# Shaping a minibinder against a Clostridiaceae N-acetyltransferase

Our target was this sequence from a Clostridiaceae N-acetyltransferase: MIITVSEKNIQEAAKIHSISWKDSHIDFCSKDFIEKHNTENQIMYIRNEIKLGKIMYILIENYPVGIVSVHDNVIENLYVLPNEQGNGYGTKLLLFAISKCKNEPILWILNNNKRAYKLYSKYGFKKTGNINILSESISEIEMKKSQS

Our starting point was this 94-residue minibinder: PPRSRELEELLFFIRRALRRLRRQRSSAGPEANEERSRQIEILRRFEDRIDRFRRRPRSRSSRSRSSSSSFDIEELFDFLFSAGFFYSASVVDD

Predicted starting complex, target first:
Amino acid sequence: MIITVSEKNIQEAAKIHSISWKDSHIDFCSKDFIEKHNTENQIMYIRNEIKLGKIMYILIENYPVGIVSVHDNVIENLYVLPNEQGNGYGTKLLLFAISKCKNEPILWILNNNKRAYKLYSKYGFKKTGNINILSESISEIEMKKSQS
Amino acid sequence: PPRSRELEELLFFIRRALRRLRRQRSSAGPEANEERSRQIEILRRFEDRIDRFRRRPRSRSSRSRSSSSSFDIEELFDFLFSAGFFYSASVVDD
């Protein structure tokens, strides 16, 4: 069951975001920076996203297992709890997010995220050539799913 | 003296947030666009402050900076996190 994140369930969404963010960044961020991505700070992050006009969704199986946000045709914050990966939940969230996009979906991945690249390529996303260089070794890569 | 890695982390995530905010502007409503512009201005000022700090000439043993460099870094971290400005690209396994 996929539902909208609101103040009623924001704690659950923030917990998923905190755990997943830390897991994805542990190899290239300082320990102190990682620890600041606690649940309380991620509640503030999600509130800020809503203030900016974004809609976040939460996937609930036996308990909350993943999140995704959508703003127009941009998909962001697609996370599945590390211990729940490999169950097809990322695909379920991705297909749901695609269905919410008004135009050809766009997303951005970190250049070192081969698993995300593989998943998005499988569902028709292709690199557009737009790249945001953030540091010497880290960049964001735009991918887009075109109508066919 | 401020630690170079922490300043690079701050710049990394400030720039990431700026790029993200700048690419969103066309389809949000008026309130969201005004809030987006406010956040861009705040983040741009922090980016400029960090860049100036990194490029400032070595001061003469600058112990007078005793509080400014470490205080500024921790305060900037706390502000940016409590304001909710940091996000990640999606990470998922099927």

First, a look at the site. The target offered hydrophobic surface at Phe28, Phe33, Leu134 and Ile138, acidic side chains at Asp32, Glu76 and Glu140, and a helix bearing Asn48, Lys51 and Leu52. The binder laid its first helix across the site, with its other helices and its tail touching elsewhere.

Every structure and binding effect here was predicted by computation, not measured. At each step, a script made substitutions in the parent, meaning the best design so far.

## 1. Ala28→Gly + Glu35→Arg

Binding after Ala28→Gly + Glu35→Arg was predicted to be weaker. Glu35, on the binder's second helix, had rested against target Lys51 and Leu52. Arginine added a hydrogen bond to target Asn48 but put a positive charge beside that lysine. Repulsion may have hurt, as may a loop loosened by glycine. The parent stayed.

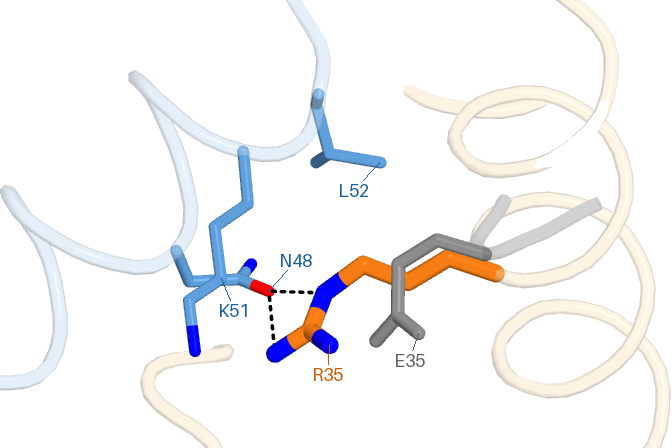
Glu35→Arg, with the old side chain gray, the new one orange, and target Asn48, Lys51 and Leu52 blue. Dashes in these pictures mark polar contacts in a single prediction; some don't hold up in repeat predictions, and the text doesn't count them.

## 2. Arg20→Gln + Ser27→Tyr

According to the structural model, Arg20→Gln + Ser27→Tyr left binding essentially unaffected. On the first helix, glutamine gave up salt bridges to target Glu49 and Glu76 and a hydrogen bond to Tyr45, but also escaped the like charge of target Lys54, perhaps offsetting the loss. The new loop tyrosine touched target Asp32's distant counterpart, Asp72, without serine's hydrogen bond. Neither substitution was kept.

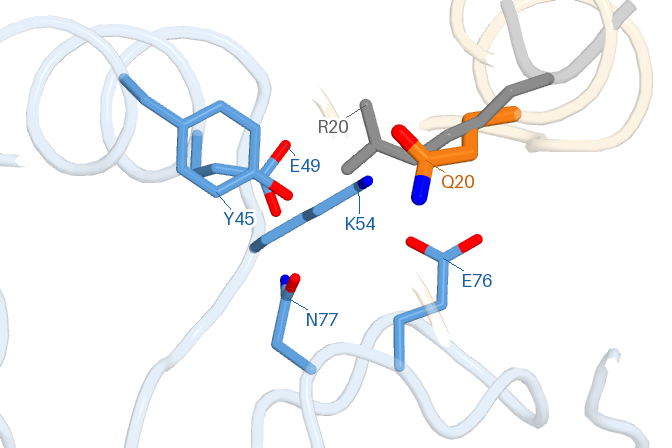
Arg20→Gln among target Tyr45, Glu49, Lys54 and Glu76.

## 3. Arg15→Trp + Glu35→Ala

Our calculations indicated that Arg15→Trp + Glu35→Ala disfavored complex formation. Binder Arg15 had no steady partner, and tryptophan only grazed target Leu134. Alanine lost most of glutamate's packing against target Lys51 and Leu52, which suggested that reach or negative charge mattered there. The parent remained.

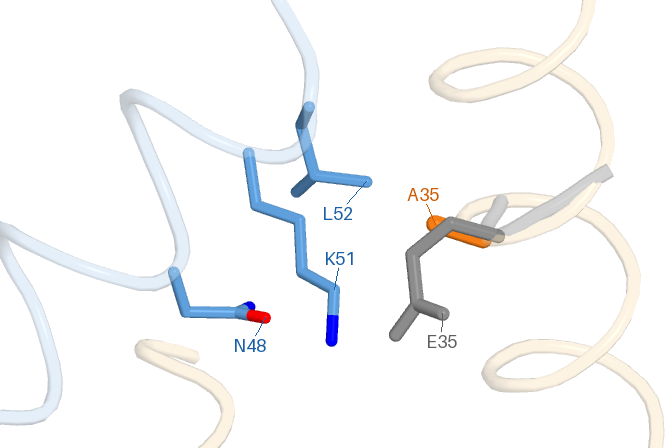
Glu35→Ala facing target Asn48, Lys51 and Leu52.

## 4. Arg5→Lys + Arg19→Met

Predicted binding after Arg5→Lys + Arg19→Met was about the same. Binder Arg5 had been at the fringe of the interface, with little to lose. Further along the helix, methionine preserved the packing on target Asn132 and reached Leu134, plausibly standing in for arginine's long hydrocarbon stem. The pair was set aside.

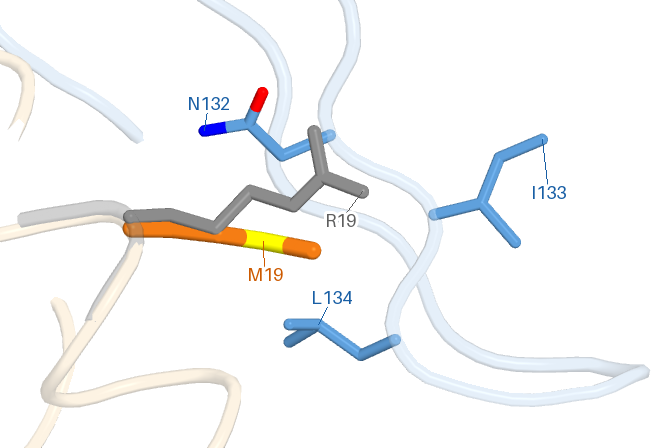
Arg19→Met beside target Asn132, Ile133 and Leu134.

## 5. Glu6→Arg + Phe71→Val + Tyr87→Asn + Asp94→Gln

In the structural model, Glu6→Arg + Phe71→Val + Tyr87→Asn + Asp94→Gln increased binding, and this became the parent. On the first helix, Arg6 turned a like-charge encounter with target Asp32 into a salt bridge. In a binder loop, Asn87 gained hydrogen bonds to target His37 and Gln42. Binder position 71 had no steady contact either way, while Gln94 let go of the tail's hydrogen bonds around target Gly86 to Thr91. The new polar pairings may have outweighed that loss, but no substitution was tested alone.

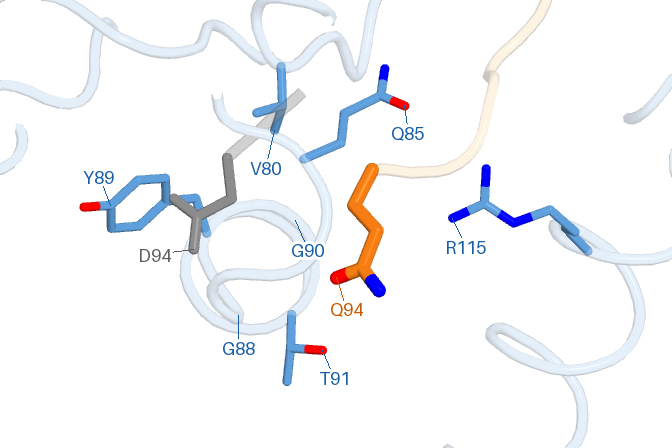
Asp94→Gln near target Gly88, Thr91 and Arg115, with the old binder laid onto the new pose.

## 6. Ala32→Leu + Glu35→Val + Asn87→Val + Ser90→Leu

By our calculations, Ala32→Leu + Glu35→Val + Asn87→Val + Ser90→Leu strongly disfavored complex formation. The variant could not be placed reliably, so we had no new contacts to read. In the parent, which stayed, Ala32 and Glu35 met target Leu52, and binder Asn87 made side-chain hydrogen bonds that valine could not supply.

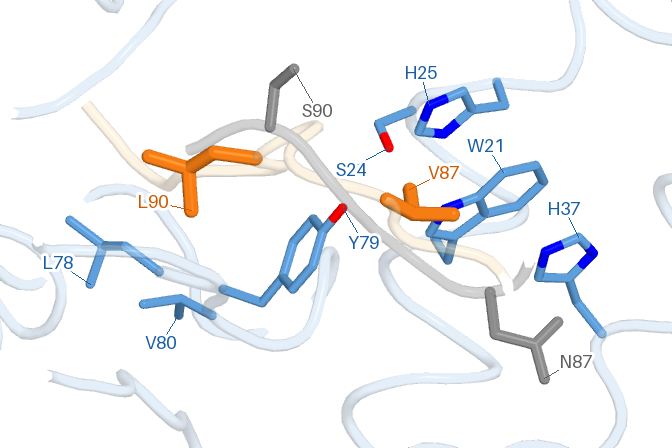
Asn87→Val + Ser90→Leu near target Trp21, His37 and Tyr79, with the variant laid onto the parent's pose.

## 7. Glu9→Lys + Arg15→Thr

Binding after Glu9→Lys + Arg15→Thr was computed to be much weaker. Glu9, on the first helix, had hydrogen-bonded to the side chain and backbone of target Ser30. Lysine, a donor replacing an acceptor, turned to the backbone of target Phe28. Threonine also lost the bonds that binder Arg15 made in this parent to target Asn132 and Leu134. Either loss could have mattered, and both substitutions were dropped.

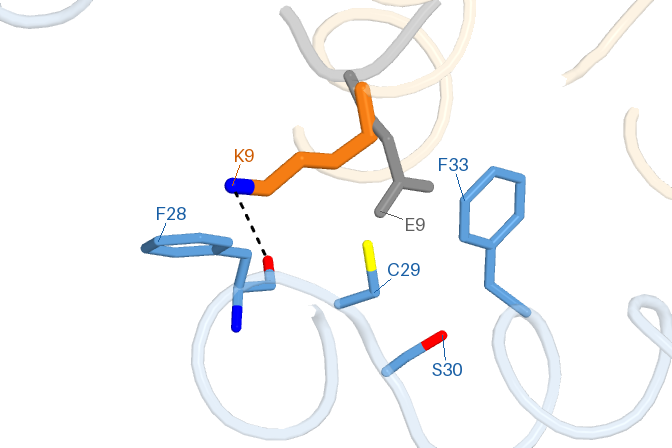
Glu9→Lys beside target Phe28, Ser30 and Phe33.

## 8. Phe12→Gly + Asp78→Met

According to the model, Phe12→Gly + Asp78→Met decreased binding. Binder Phe12 had nestled against target Leu134, Ser135 and Ile138. Glycine removed that hydrophobic cover and may have destabilized the first helix. On the third helix, methionine lost only a glancing contact with target Lys36. The parent was retained.

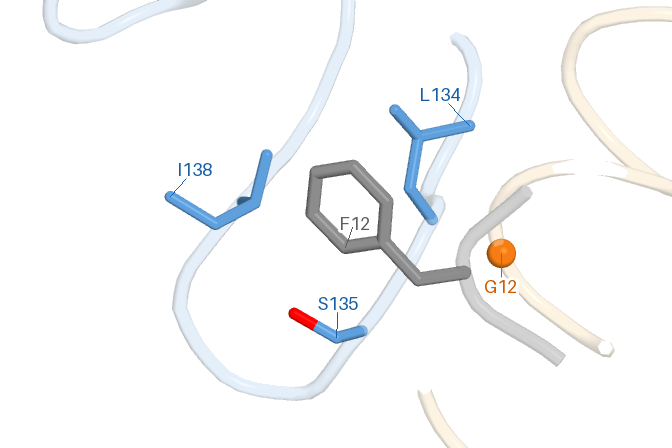
Phe12→Gly against target Leu134, Ser135 and Ile138.

## 9. Gln24→Gly + Phe86→Arg

Our calculations indicated that Gln24→Gly + Phe86→Arg strongly favored complex formation, giving us a new parent. Both positions lay in binder loops. Glycine surrendered hydrogen bonds to target Lys54 and Glu76. Where phenylalanine had touched target Phe33, arginine lay against target Asn48 and made a backbone hydrogen bond with Lys51.

The binder also shifted, bringing its Pro1, Arg5 and Glu8 against target Asp32, Ser30 and Ser135, respectively, and breaking its Arg6 salt bridge. The benefit may have come from this reseating as a whole.

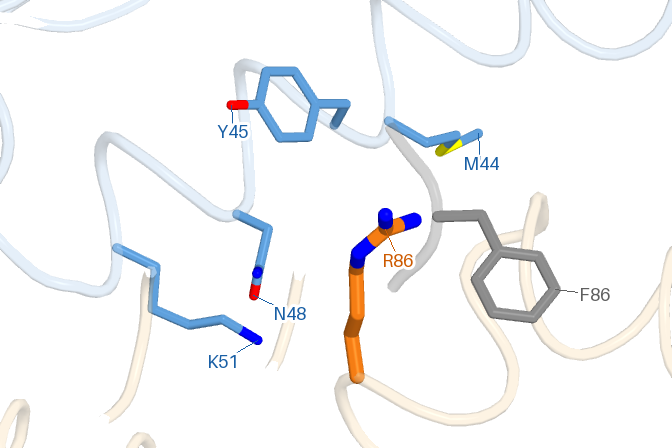
Phe86→Arg near target Asn48 and Lys51, with the old binder laid onto the new pose.

## 10. Gly24→Asp + Val91→Asn

Binding after Gly24→Asp + Val91→Asn was expected to be weaker, so the parent stood. Neither the loop position nor the one in the fourth helix held the target steadily, before or after, so their contacts offered no explanation. The pose did move, drawing binder Glu8 away from target Ser135 and Glu136.

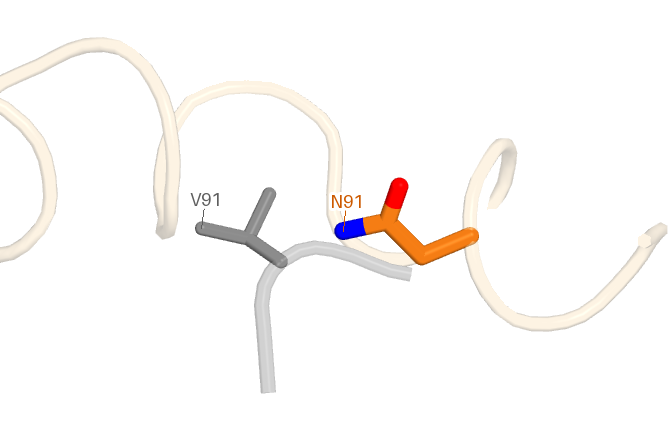
Val91→Asn, with the old binder laid onto the new pose and no target residue close enough to draw.

## 11. Glu8→Arg + Arg15→Thr + Arg23→Val + Glu74→Phe

The structural model had Glu8→Arg + Arg15→Thr + Arg23→Val + Glu74→Phe decreasing binding. Binder positions 8 and 15 lost hydrogen bonds to the target backbone at Glu136 and Leu134. Valine still touched target Val74 but could not bond to Asn73, and the new phenylalanine found no steady partner. Thinner hydrogen bonding in a shifted pose was a plausible cause. None was carried forward.

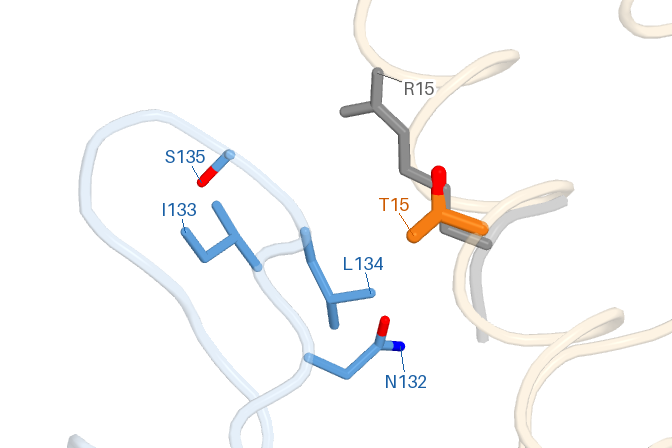
Arg15→Thr alongside target Asn132, Leu134 and Ser135.

## 12. Arg16→Val + Arg19→Phe

In our calculations, Arg16→Val + Arg19→Phe greatly disfavored complex formation. Both first-helix arginines had formed salt bridges with target Glu140, the former also bonding to target His25 and the latter pairing with Glu76. Their replacements kept some packing but offered these acids no countercharge, a likely cost. The pose shifted, and the variant was discarded.

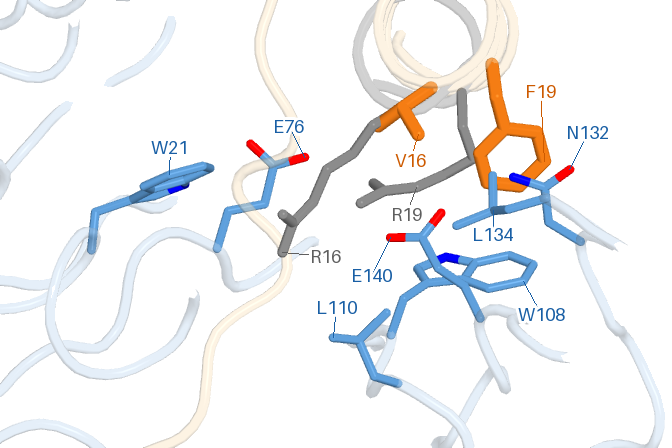
Arg16→Val + Arg19→Phe among target Glu76, Trp108, Leu134 and Glu140.

## 13. Arg5→Val + Arg16→Ile

Modelled binding after Arg5→Val + Arg16→Ile was far weaker. As the binder moved, valine traded target Ser30 for Asp32 and Phe33. Isoleucine still lay against target Leu134 and Glu140, but without the salt bridge or the bond to His25. Filling the space was apparently not enough, and the parent stayed.

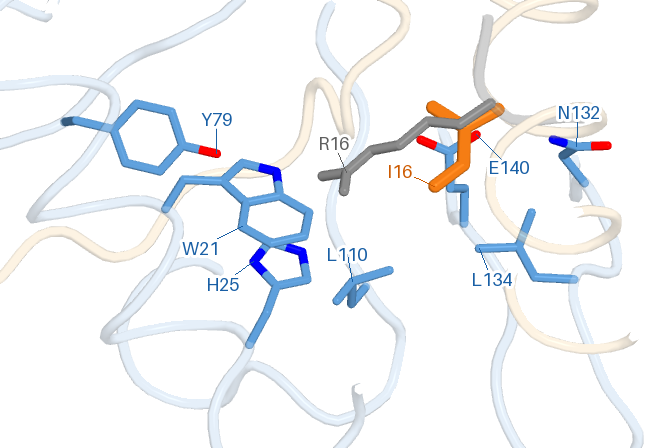
Arg16→Ile facing target His25, Leu134 and Glu140.

## 14. Glu9→Ile + Ser26→Gly

According to the structural model, Glu9→Ile + Ser26→Gly sharply decreased binding. Isoleucine's side chain could not hydrogen-bond to target Ser30 and, in an altered pose, met Leu134 instead. The binder's loop residue Ser26 had hardly touched the target, so the lost bonds seemed the likelier cause, though glycine may have contributed. Neither was kept.

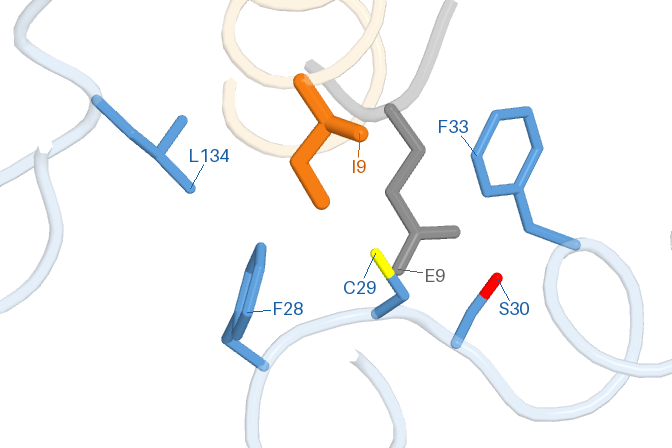
Glu9→Ile with target Ser30, Phe33 and Leu134.

## 15. Arg16→Met + Phe81→Val

Our calculations indicated that Arg16→Met + Phe81→Val heavily disfavored complex formation. Even long, flexible methionine kept only arginine's packing, without its bonds to target His25 and Glu140. On the binder's third helix, Phe81 had spanned target Phe33, Lys36, His37 and Asn41, whereas the smaller valine reached only Asn41. Both losses probably counted. The pose changed, and the parent was retained.

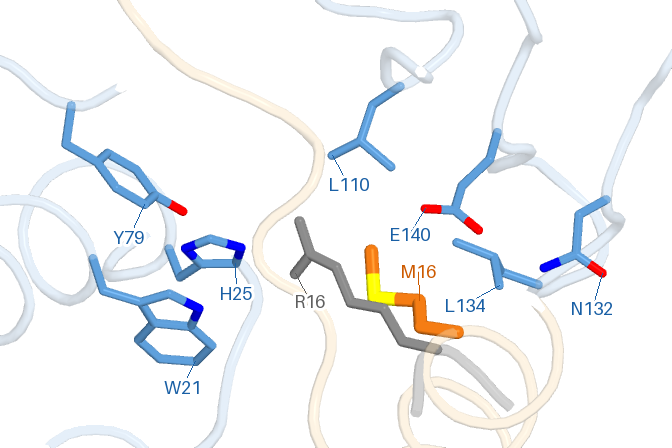
Arg16→Met beside target His25, Leu134 and Glu140.

## 16. Arg15→Met + Arg20→Asp

Binding after Arg15→Met + Arg20→Asp was predicted to be much weaker. In a shifted pose, methionine lost the hydrogen bonds to target Asn132 and Leu134. Aspartate lost the bond to target Tyr45 and set a negative charge near Glu76. Since glutamine had been tolerated here in an earlier parent, repulsion may have mattered more than the missing arginine. The pair was dropped.

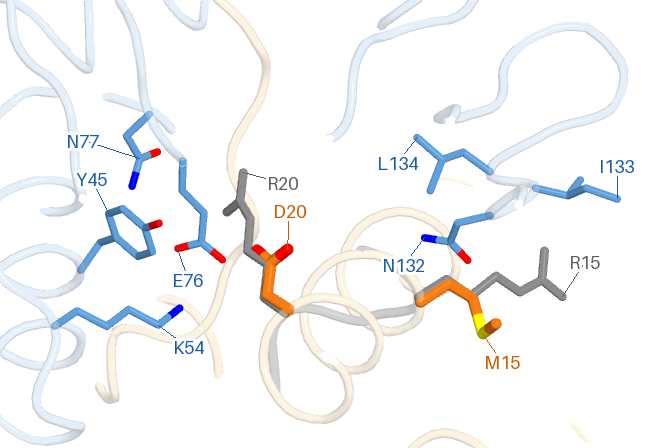
Arg15→Met + Arg20→Asp with target Tyr45, Glu76, Asn132 and Leu134.

## 17. Pro1→Thr + Glu9→Trp + Ala28→Asn + Glu74→Ser

In the model, Pro1→Thr + Glu9→Trp + Ala28→Asn + Glu74→Ser greatly decreased binding. Tryptophan lay against target Phe28 and Phe33 but forfeited the Ser30 hydrogen bonds, and threonine lost proline's contacts with target Ser30 and Asp32. Binder positions 28 and 74 remained peripheral. Aromatic packing apparently could not cover the losses, and the parent stood.

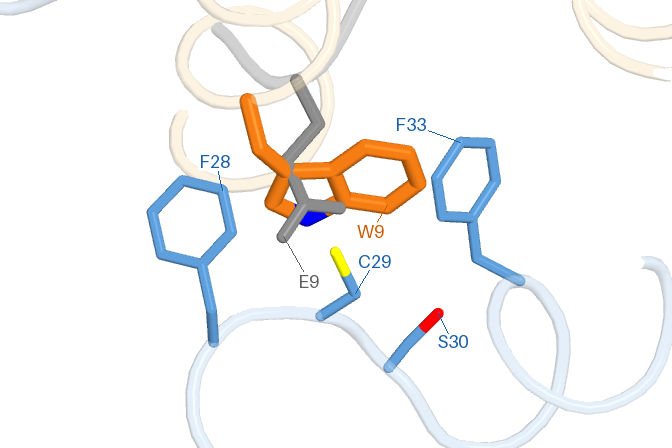
Glu9→Trp beside target Phe28, Ser30 and Phe33.

## What this target wants from a binder

The best design came from step 9: PPRSRRLEELLFFIRRALRRLRRGRSSAGPEANEERSRQIEILRRFEDRIDRFRRRPRSRSSRSRSSSSSVDIEELFDFLFSAGFRNSASVVDQ

It carried Glu6→Arg + Gln24→Gly + Phe71→Val + Phe86→Arg + Tyr87→Asn + Asp94→Gln. Its interface was confidently modelled, and its predicted binding was far better than at the start.

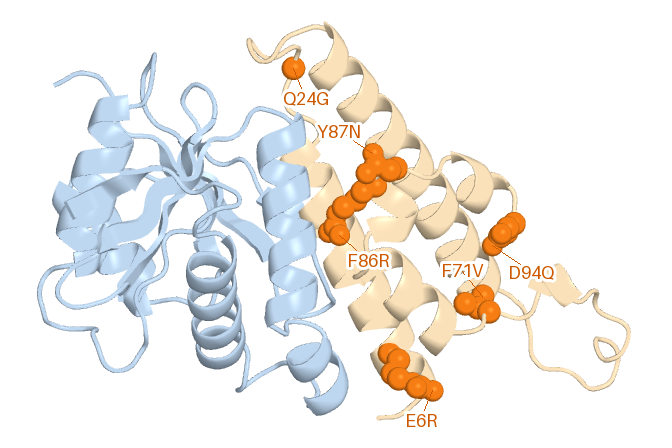
The final complex, with the target pale blue, the binder pale orange, and side chains that differ from the start as orange spheres.

So what should we take home? The predictions favored a first helix matched to each patch beneath it. That meant a hydrogen-bond acceptor, Glu9, for target Ser30, and a large hydrophobic residue, Phe12, for target Leu134 and Ile138. It also meant binder Arg15 bonding to the target backbone, and binder Arg16 pairing with target Glu140 and His25. On the other helices, they favored binder Glu35 beside target Lys51 and an aromatic Phe81 against target Phe33. In the loops, they preferred Gly24 together with Arg86, while the tail needed no steady contact. Binder positions 19 and 20 accepted methionine and glutamine, at least in the starting design.

The predictions went against hydrophobic replacements at binder positions 9 and 16, lysine at 9, smaller side chains at 12 and 81, and like charges beside target Lys51 or Glu76. Because substitutions always came in groups, each preference remained an inference, best supported at binder positions 9, 15, 16 and 35, where different replacements pointed the same way.